User: The target is a DD-transpeptidase from Caudoviricetes, or possibly one domain of it: MDLLSIERIKTAHPSIRAKLLKDYTDANNKLGKGARLRLAYVYRSPQEQDLLYNRRPKITNAKGWQSIHNYGFAFDIVLLYDNDGNGTFEEASYSQIKDFDKDGLADWKEVTDLLKSRGWECGADWKKFKDAPHFQIPNAKNWREYKALIDAGKTITDNGIIYPKI

The starting binder is a nanobody, numbered sequentially along its chain: QVQLVESGGGLVQAGGSLRLSCAASGLTIDPYDLGWFRQAPGKEREFVAAISFLGGTDYADSVKGRFTISRDNSKNTQYLQMNSLKPEDTAVYYCAALPSPLVGVEGRKQYWGQGTQVTVSS

Here is the predicted structure of the unmutated complex.
Amino acid sequence: MDLLSIERIKTAHPSIRAKLLKDYTDANNKLGKGARLRLAYVYRSPQEQDLLYNRRPKITNAKGWQSIHNYGFAFDIVLLYDNDGNGTFEEASYSQIKDFDKDGLADWKEVTDLLKSRGWECGADWKKFKDAPHFQIPNAKNWREYKALIDAGKTITDNGIIYPKI
Amino acid sequence: QVQLVESGGGLVQAGGSLRLSCAASGLTIDPYDLGWFRQAPGKEREFVAAISFLGGTDYADSVKGRFTISRDNSKNTQYLQMNSLKPEDTAVYYCAALPSPLVGVEGRKQYWGQGTQVTVSS
Repeated sequence: MDLLSIERIKTAHPSIRAKLLKDYTDANNKLGKGARLRLAYVYRSPQEQDLLYNRRPKITNAKGWQSIHNYGFAFDIVLLYDNDGNGTFEEASYSQIKDFDKDGLADWKEVTDLLKSRGWECGADWKKFKDAPHFQIPNAKNWREYKALIDAGKTITDNGIIYPKI
Repeated sequence: QVQLVESGGGLVQAGGSLRLSCAASGLTIDPYDLGWFRQAPGKEREFVAAISFLGGTDYADSVKGRFTISRDNSKNTQYLQMNSLKPEDTAVYYCAALPSPLVGVEGRKQYWGQGTQVTVSS
């Protein structure tokens, strides 16, 4: 298990943390030894989102508050590989075709199929602005609805992070 | 050639403090997430702290409230401030440059420093 990912799951919206931990663990267990699932991002603050929006080359069209990550309802994945067997997991990959365990099924597909089977919406399936590493809750509201809850003071605060109360 | 060099390790009494530095050369740290890991004898390398390229931080439960990670991109350096040290914190500490969305696609690497020893005496 990737300990950094376990800590990042704690930044997810409180309502989804237990499910995300369970599904992360199950997805990571699909990878055999020598491969590891990392959550590259879970929660991202609106201020961090603005910084990301302004970076070049462009990564996102979402300004602060305009990403589901800003409400703790999304996470991004990456696969790590320990190619030399020394436990350092020195390679990070977004390859959708790599098959480290040689089972005839790409590692990325093994993970993403499991996550989708658990109801997570995958950005690779979007018709516009595909985002293959991205996952989020199914039927997420438009960000304006979550922002409206926060503006109305309908919030949960945990470890200094403000979430919409749903 | 990418090189990460830790400094600031040493021997300290329990309850004491140390500040580790990790200077990078051969890469610019700005687009990387950065982290610290540690390894005690006979154990796997474990996560200590990370700071994203956007400034968000993550900490292992065992160090929360005692350790603070920071970065100074203008000096191409990251830091780990370690307070209230315990004998259990004794390990070799490694800094790392971690994958982020800004750092290429195929064949991305985590880069590791050579390690610096931290020894906390009781």

What is the site like?

Model: It spans helical patches around the target's Leu4 to Arg8 and Glu48 to Leu52, strand residues such as Arg38, Tyr41 and Ala92, and nearby loops. All structures and outcomes here are computed, and none rests on a binding measurement.

User: What does Q110Y do in CDR3?

Model: It is predicted to destabilize the complex. The binder's Gln110 hydrogen-bonds to the target's Arg38 and the Phe89 backbone, and pairs backbones with Glu90. Tyrosine yields no reliable pose, so its contacts are unknown, but a bulky ring probably cannot replace the amide.

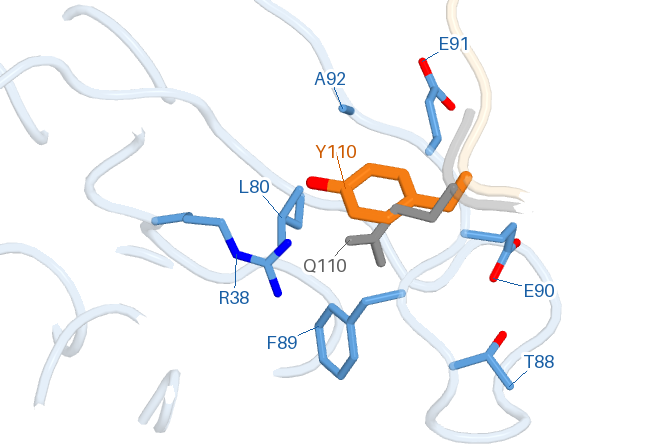
Q110Y overlaid on the earlier pose near Arg38, Phe89 and Glu90, with the old side chain gray, the new one orange and target residues blue. These views use one predicted model apiece and draw its polar contacts as dashes; some don't hold up in repeat predictions, and the text doesn't count them.

User: And G56L in CDR2?

Model: This mutation is also predicted to destabilize the complex. The binder's Gly56 makes a backbone hydrogen bond to the target's Glu48, while the leucine variant cannot be placed with confidence. The loop may need glycine's small size or flexibility.

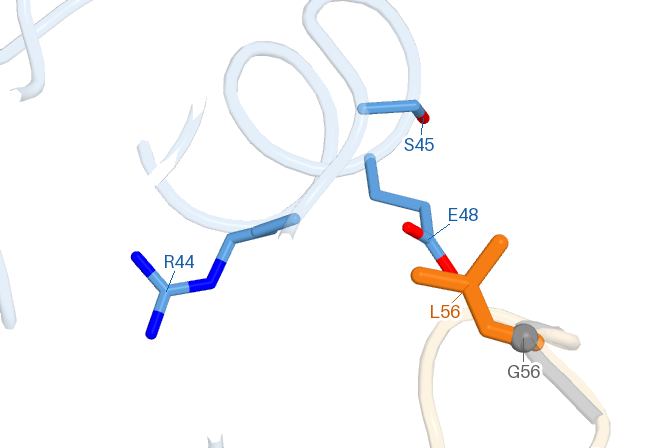
G56L overlaid on the earlier pose near the target's Arg44, Ser45 and Glu48.

User: What about D58L+G104R, in CDR2 and CDR3?

Model: The pair is predicted to stabilize the complex greatly and becomes the running best. The binder's Asp58 touches the target's Leu4 and forms a salt bridge with Arg8, whereas leucine lies against Glu7 and Arg8. Arg104 reaches the target's Tyr94, where glycine has no lasting contact.

The binder's Gly56 loses its hydrogen bond, but Asp61 no longer sits close to the like-charged target Glu7. Added packing and less repulsion may outweigh the lost bonds, though neither mutation can be credited alone.

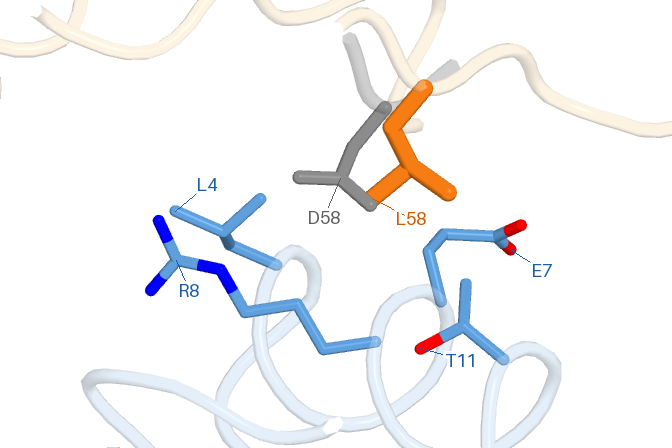
D58L beside the target's Leu4, Glu7, Arg8 and Thr11.

User: How does L54G+L58N fare in CDR2?

Model: A large destabilization of the complex is predicted. The binder's Leu54 nestles among the target's Glu48, Leu51 and Leu52, while glycine only grazes the first two. Asn58 likewise only brushes the target's Glu7, Arg8 and Thr11. Two patches of nonpolar packing shrink together, which likely explains the loss.

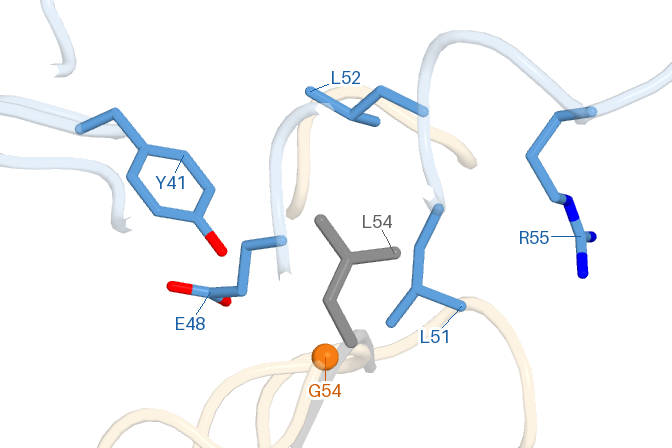
L54G facing the target's Glu48, Leu51 and Leu52.

User: What happens with L98I+R108L in CDR3?

Model: Predicted stability is about the same, so the running best stays. Ile98 rests on the target's Leu4, which Leu98 hardly reaches. Leu108 keeps arginine's bond to the target's Ala92, since it runs between backbones. The binder gains packing through Pro101 and Leu102 but loses hydrogen bonds from Gln110 and Trp112 to the target's backbone at Thr88 and Phe89, and these may cancel.

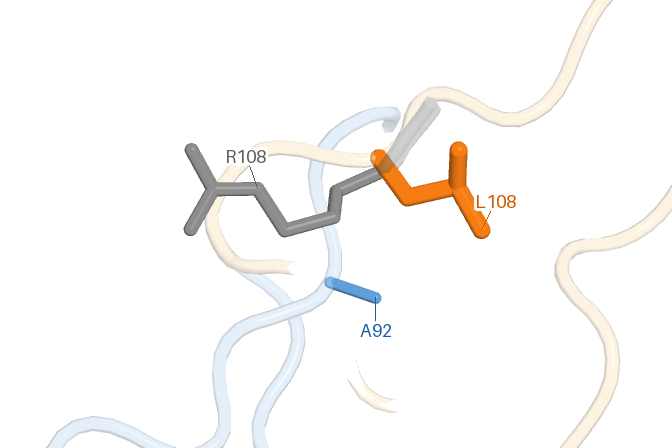
R108L next to the target's Ala92.

User: And L98D+R108K at the same positions?

Model: This variant is predicted to destabilize the complex. Asp98 gains a salt bridge with the target's Arg38, which leucine only skims, and Lys108 retains the backbone bond to Ala92. The contacts do not explain the loss, though stripping water from a charged aspartate may cost more than the bridge returns.

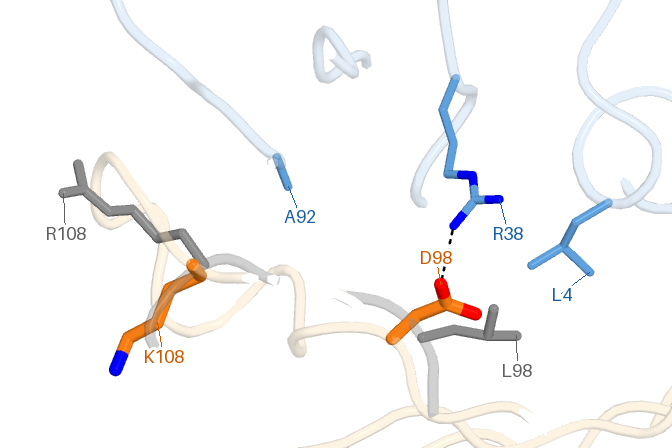
L98D+R108K with the target's Leu4, Arg38 and Ala92.

User: What does L54I+R104L do?

Model: The prediction is a less stable complex. Ile54 keeps the target's Glu48 and Leu52 but misses Leu51, while Leu104 meets Tyr94 as arginine does. Despite extra CDR3 packing elsewhere, the binder's Ser52 loses its hydrogen bond to Glu48, and Leu102 leaves the target's Arg55. Isoleucine's earlier branch may fit the helix poorly, but either mutation could be responsible.

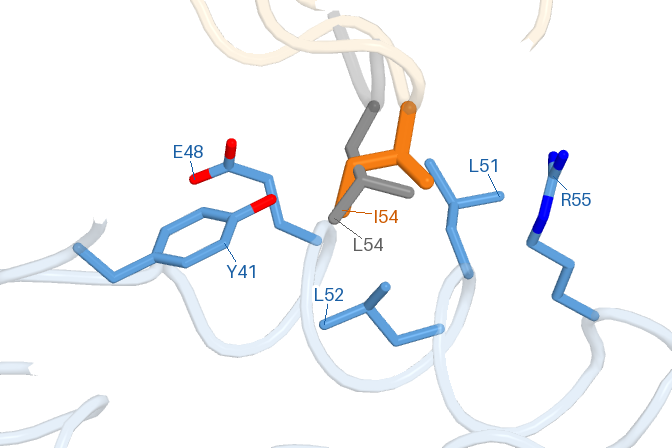
L54I beside the target's Glu48, Leu51 and Leu52.

User: How about S52G+R104H, in CDR2 and CDR3?

Model: Stability is predicted to be essentially unchanged, and the running best stays. Gly52 gives up serine's hydrogen bond to the target's Glu48, and His104 lacks arginine's contact with Tyr94. Neither contact seems essential in this design, though the contacts do not show what compensates.

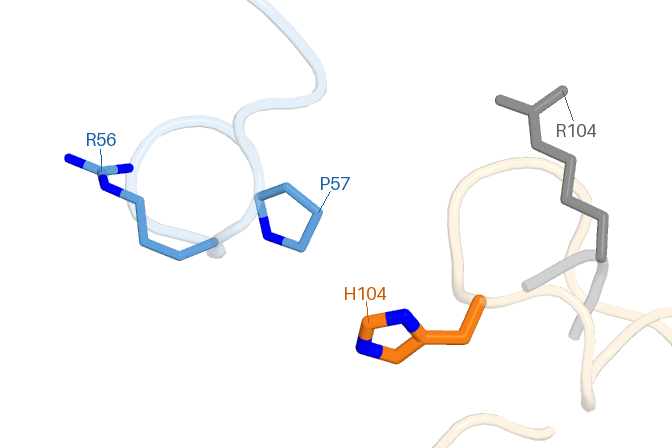
R104H near the target's Arg56 and Pro57, with the old binder overlaid on the new pose.

User: What does L54K do by itself?

Model: It is predicted to destabilize the complex severely. Of leucine's three target partners, lysine keeps only Leu51, and the binder's Ser52 loses its bond to Glu48. No salt bridge with Glu48 appears. This single mutation suggests that the patch favors a fitted nonpolar side chain over a charge, even with an acid nearby.

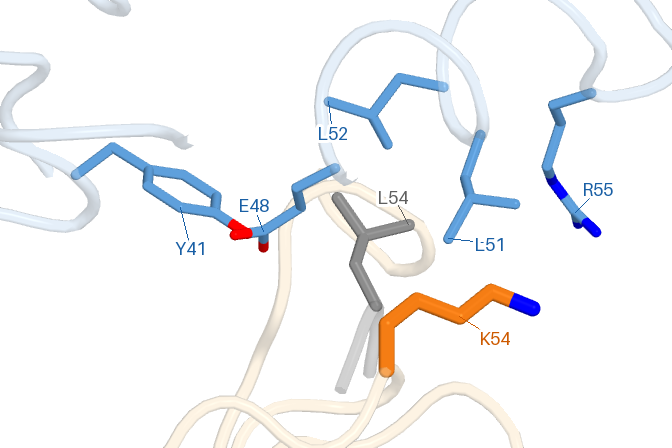
L54K near the target's Glu48, Leu51, Leu52 and Arg55.

User: And P101F in CDR3?

Model: Phenylalanine is predicted to stabilize the complex, making this the running best. Proline contacts just the target's Tyr41, whereas Phe101 also reaches Leu52 and Ile59. The larger ring probably fills space between these residues and buries more nonpolar surface.

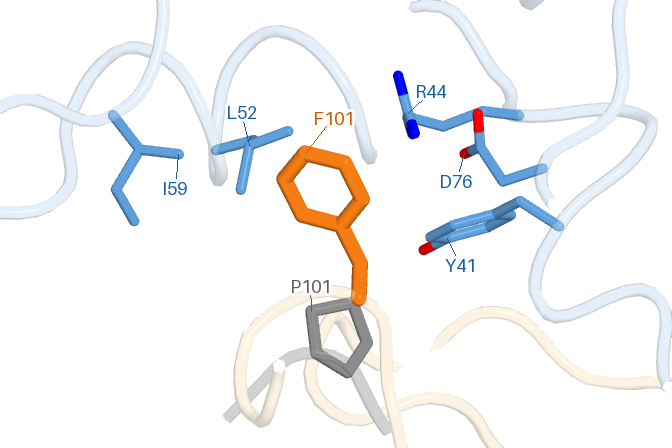
P101F among the target's Tyr41, Leu52 and Ile59.

User: What comes of L102F+R104L in CDR3?

Model: Together they are predicted to destabilize the complex. Phe102 meets the target's Arg55 and Ile59, just as leucine does. In the running best, Arg104 now touches the target's Tyr94 and Pro133 and forms a salt bridge with Asp131, but Leu104 keeps only Tyr94. The binder's Lys64 also loses a hydrogen bond to the target's Asn159. The missing polar contacts are a plausible cause, although a cost from Phe102 cannot be excluded.

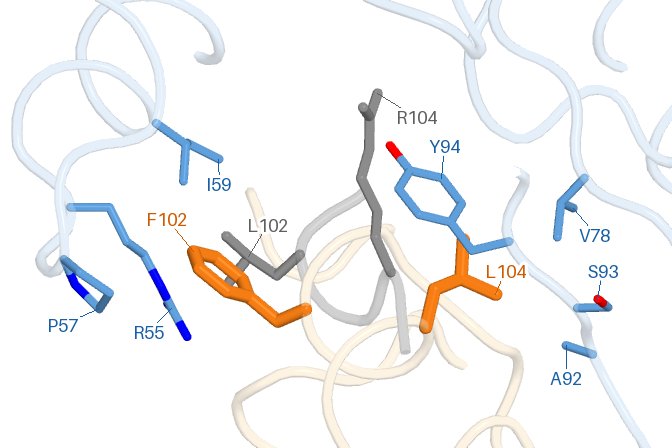
L102F+R104L near the target's Arg55, Ile59 and Tyr94.

User: How does L54Y+R108V compare?

Model: Destabilization of the complex is predicted. Tyr54 keeps leucine's partners and adds the target's Tyr41 and Arg44, while Val108 preserves the backbone bond to Ala92. The binder's Asp33 gains a hydrogen bond to Tyr41, but Ser52 and Lys64 lose theirs. The ring may crowd the site despite touching more of it, though valine's share is unknown.

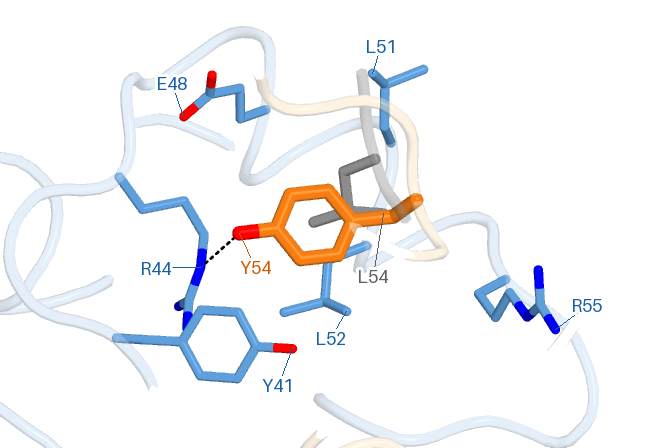
L54Y with the target's Tyr41, Arg44, Glu48, Leu51 and Leu52.

User: What about L54K+F101W?

Model: The complex is predicted to be strongly destabilized. Lys54 again keeps only the target's Leu51, and now sits near the positive Arg55. Trp101 holds the target's Tyr41 and Ile59 but loses Leu52. Since L54K is very costly alone, this says little about tryptophan.

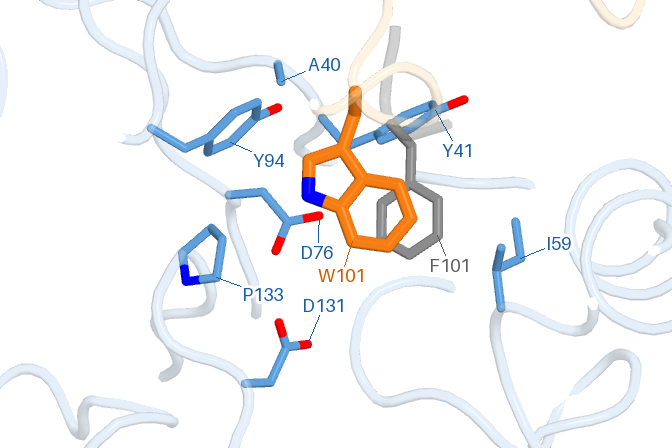
F101W near the target's Tyr41, Ile59 and Tyr94.

User: And L98I+E106R in CDR3?

Model: No clear change in stability is predicted, so the running best stands. Ile98 again settles against the target's Leu4. Glu106 only skirts the target's Ala92, Ser93 and Ser95, and arginine finds no steady partner. The binder's Phe101 trades Leu52 and Ile59 for Val78 and Ala92, Pro99 leaves Ala92, and Gly56 regains its bond to Glu48. These exchanges appear to balance.

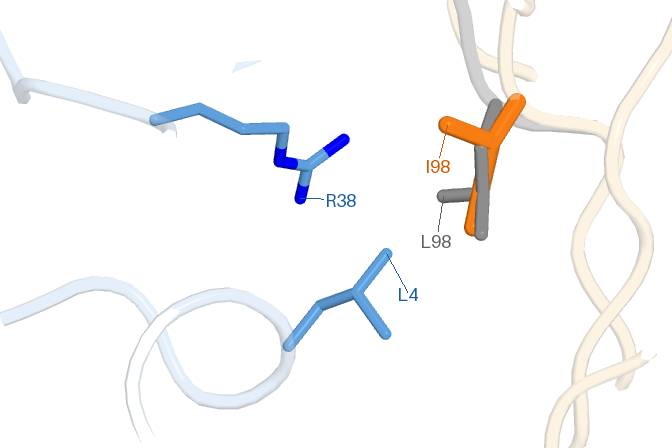
L98I beside the target's Leu4 and Arg38.

User: What does V105W+R108L do in CDR3?

Model: The variant is predicted to stabilize the complex and becomes the running best. Val105 scarcely reaches the target's Ala92, whereas tryptophan lies against Ile59, and the binder's Val103 gains contact with Tyr94. Leu108 loses the backbone bond to Ala92 and only grazes it. The added nonpolar packing plausibly outweighs that loss, but neither mutation appears alone.

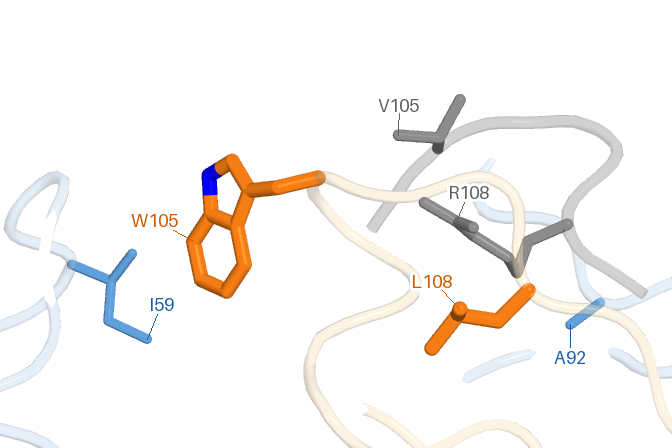
V105W+R108L with the target's Ile59 and Ala92.

User: Which design is best overall?

Model: It is the one carrying D58L+P101F+G104R+V105W+R108L, which has a confidently modelled interface and is predicted to form a far more stable complex than the start: QVQLVESGGGLVQAGGSLRLSCAASGLTIDPYDLGWFRQAPGKEREFVAAISFLGGTLYADSVKGRFTISRDNSKNTQYLQMNSLKPEDTAVYYCAALPSFLVRWEGLKQYWGQGTQVTVSS

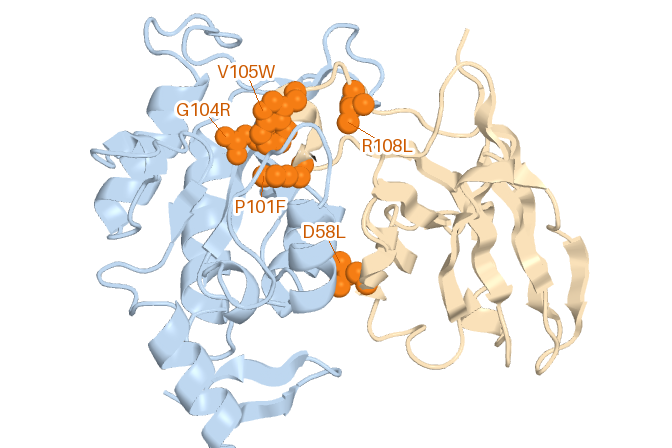
The final complex, with the target pale blue, the binder pale orange and side chains that differ from the start as orange spheres.

User: So what does this target want from a binder?

Model: The predictions favor well-fitted nonpolar side chains. The clearest are the binder's Leu54, against the target's Glu48, Leu51 and Leu52, and Phe101, by Tyr41 and Leu52. Support for Leu58 along the target's Glu7 and Arg8, Trp105 on Ile59, and Arg104 near Tyr94 and Asp131 comes only from paired mutations.

They also favor keeping the binder's Gly56, and Gln110 for its hydrogen bonds to the target's Arg38 and the backbone from Thr88 to Glu90. In the final model, salt bridges join the binder's Asp33 and Glu106 to the target's Arg8 and Arg55.

The mutations to avoid are lysine at binder position 54, leucine at 56 and tyrosine at 110. Every variant replacing Leu54 fares worse, as does the one with Asp98, so an extra contact or salt bridge does not by itself promise a better predicted complex.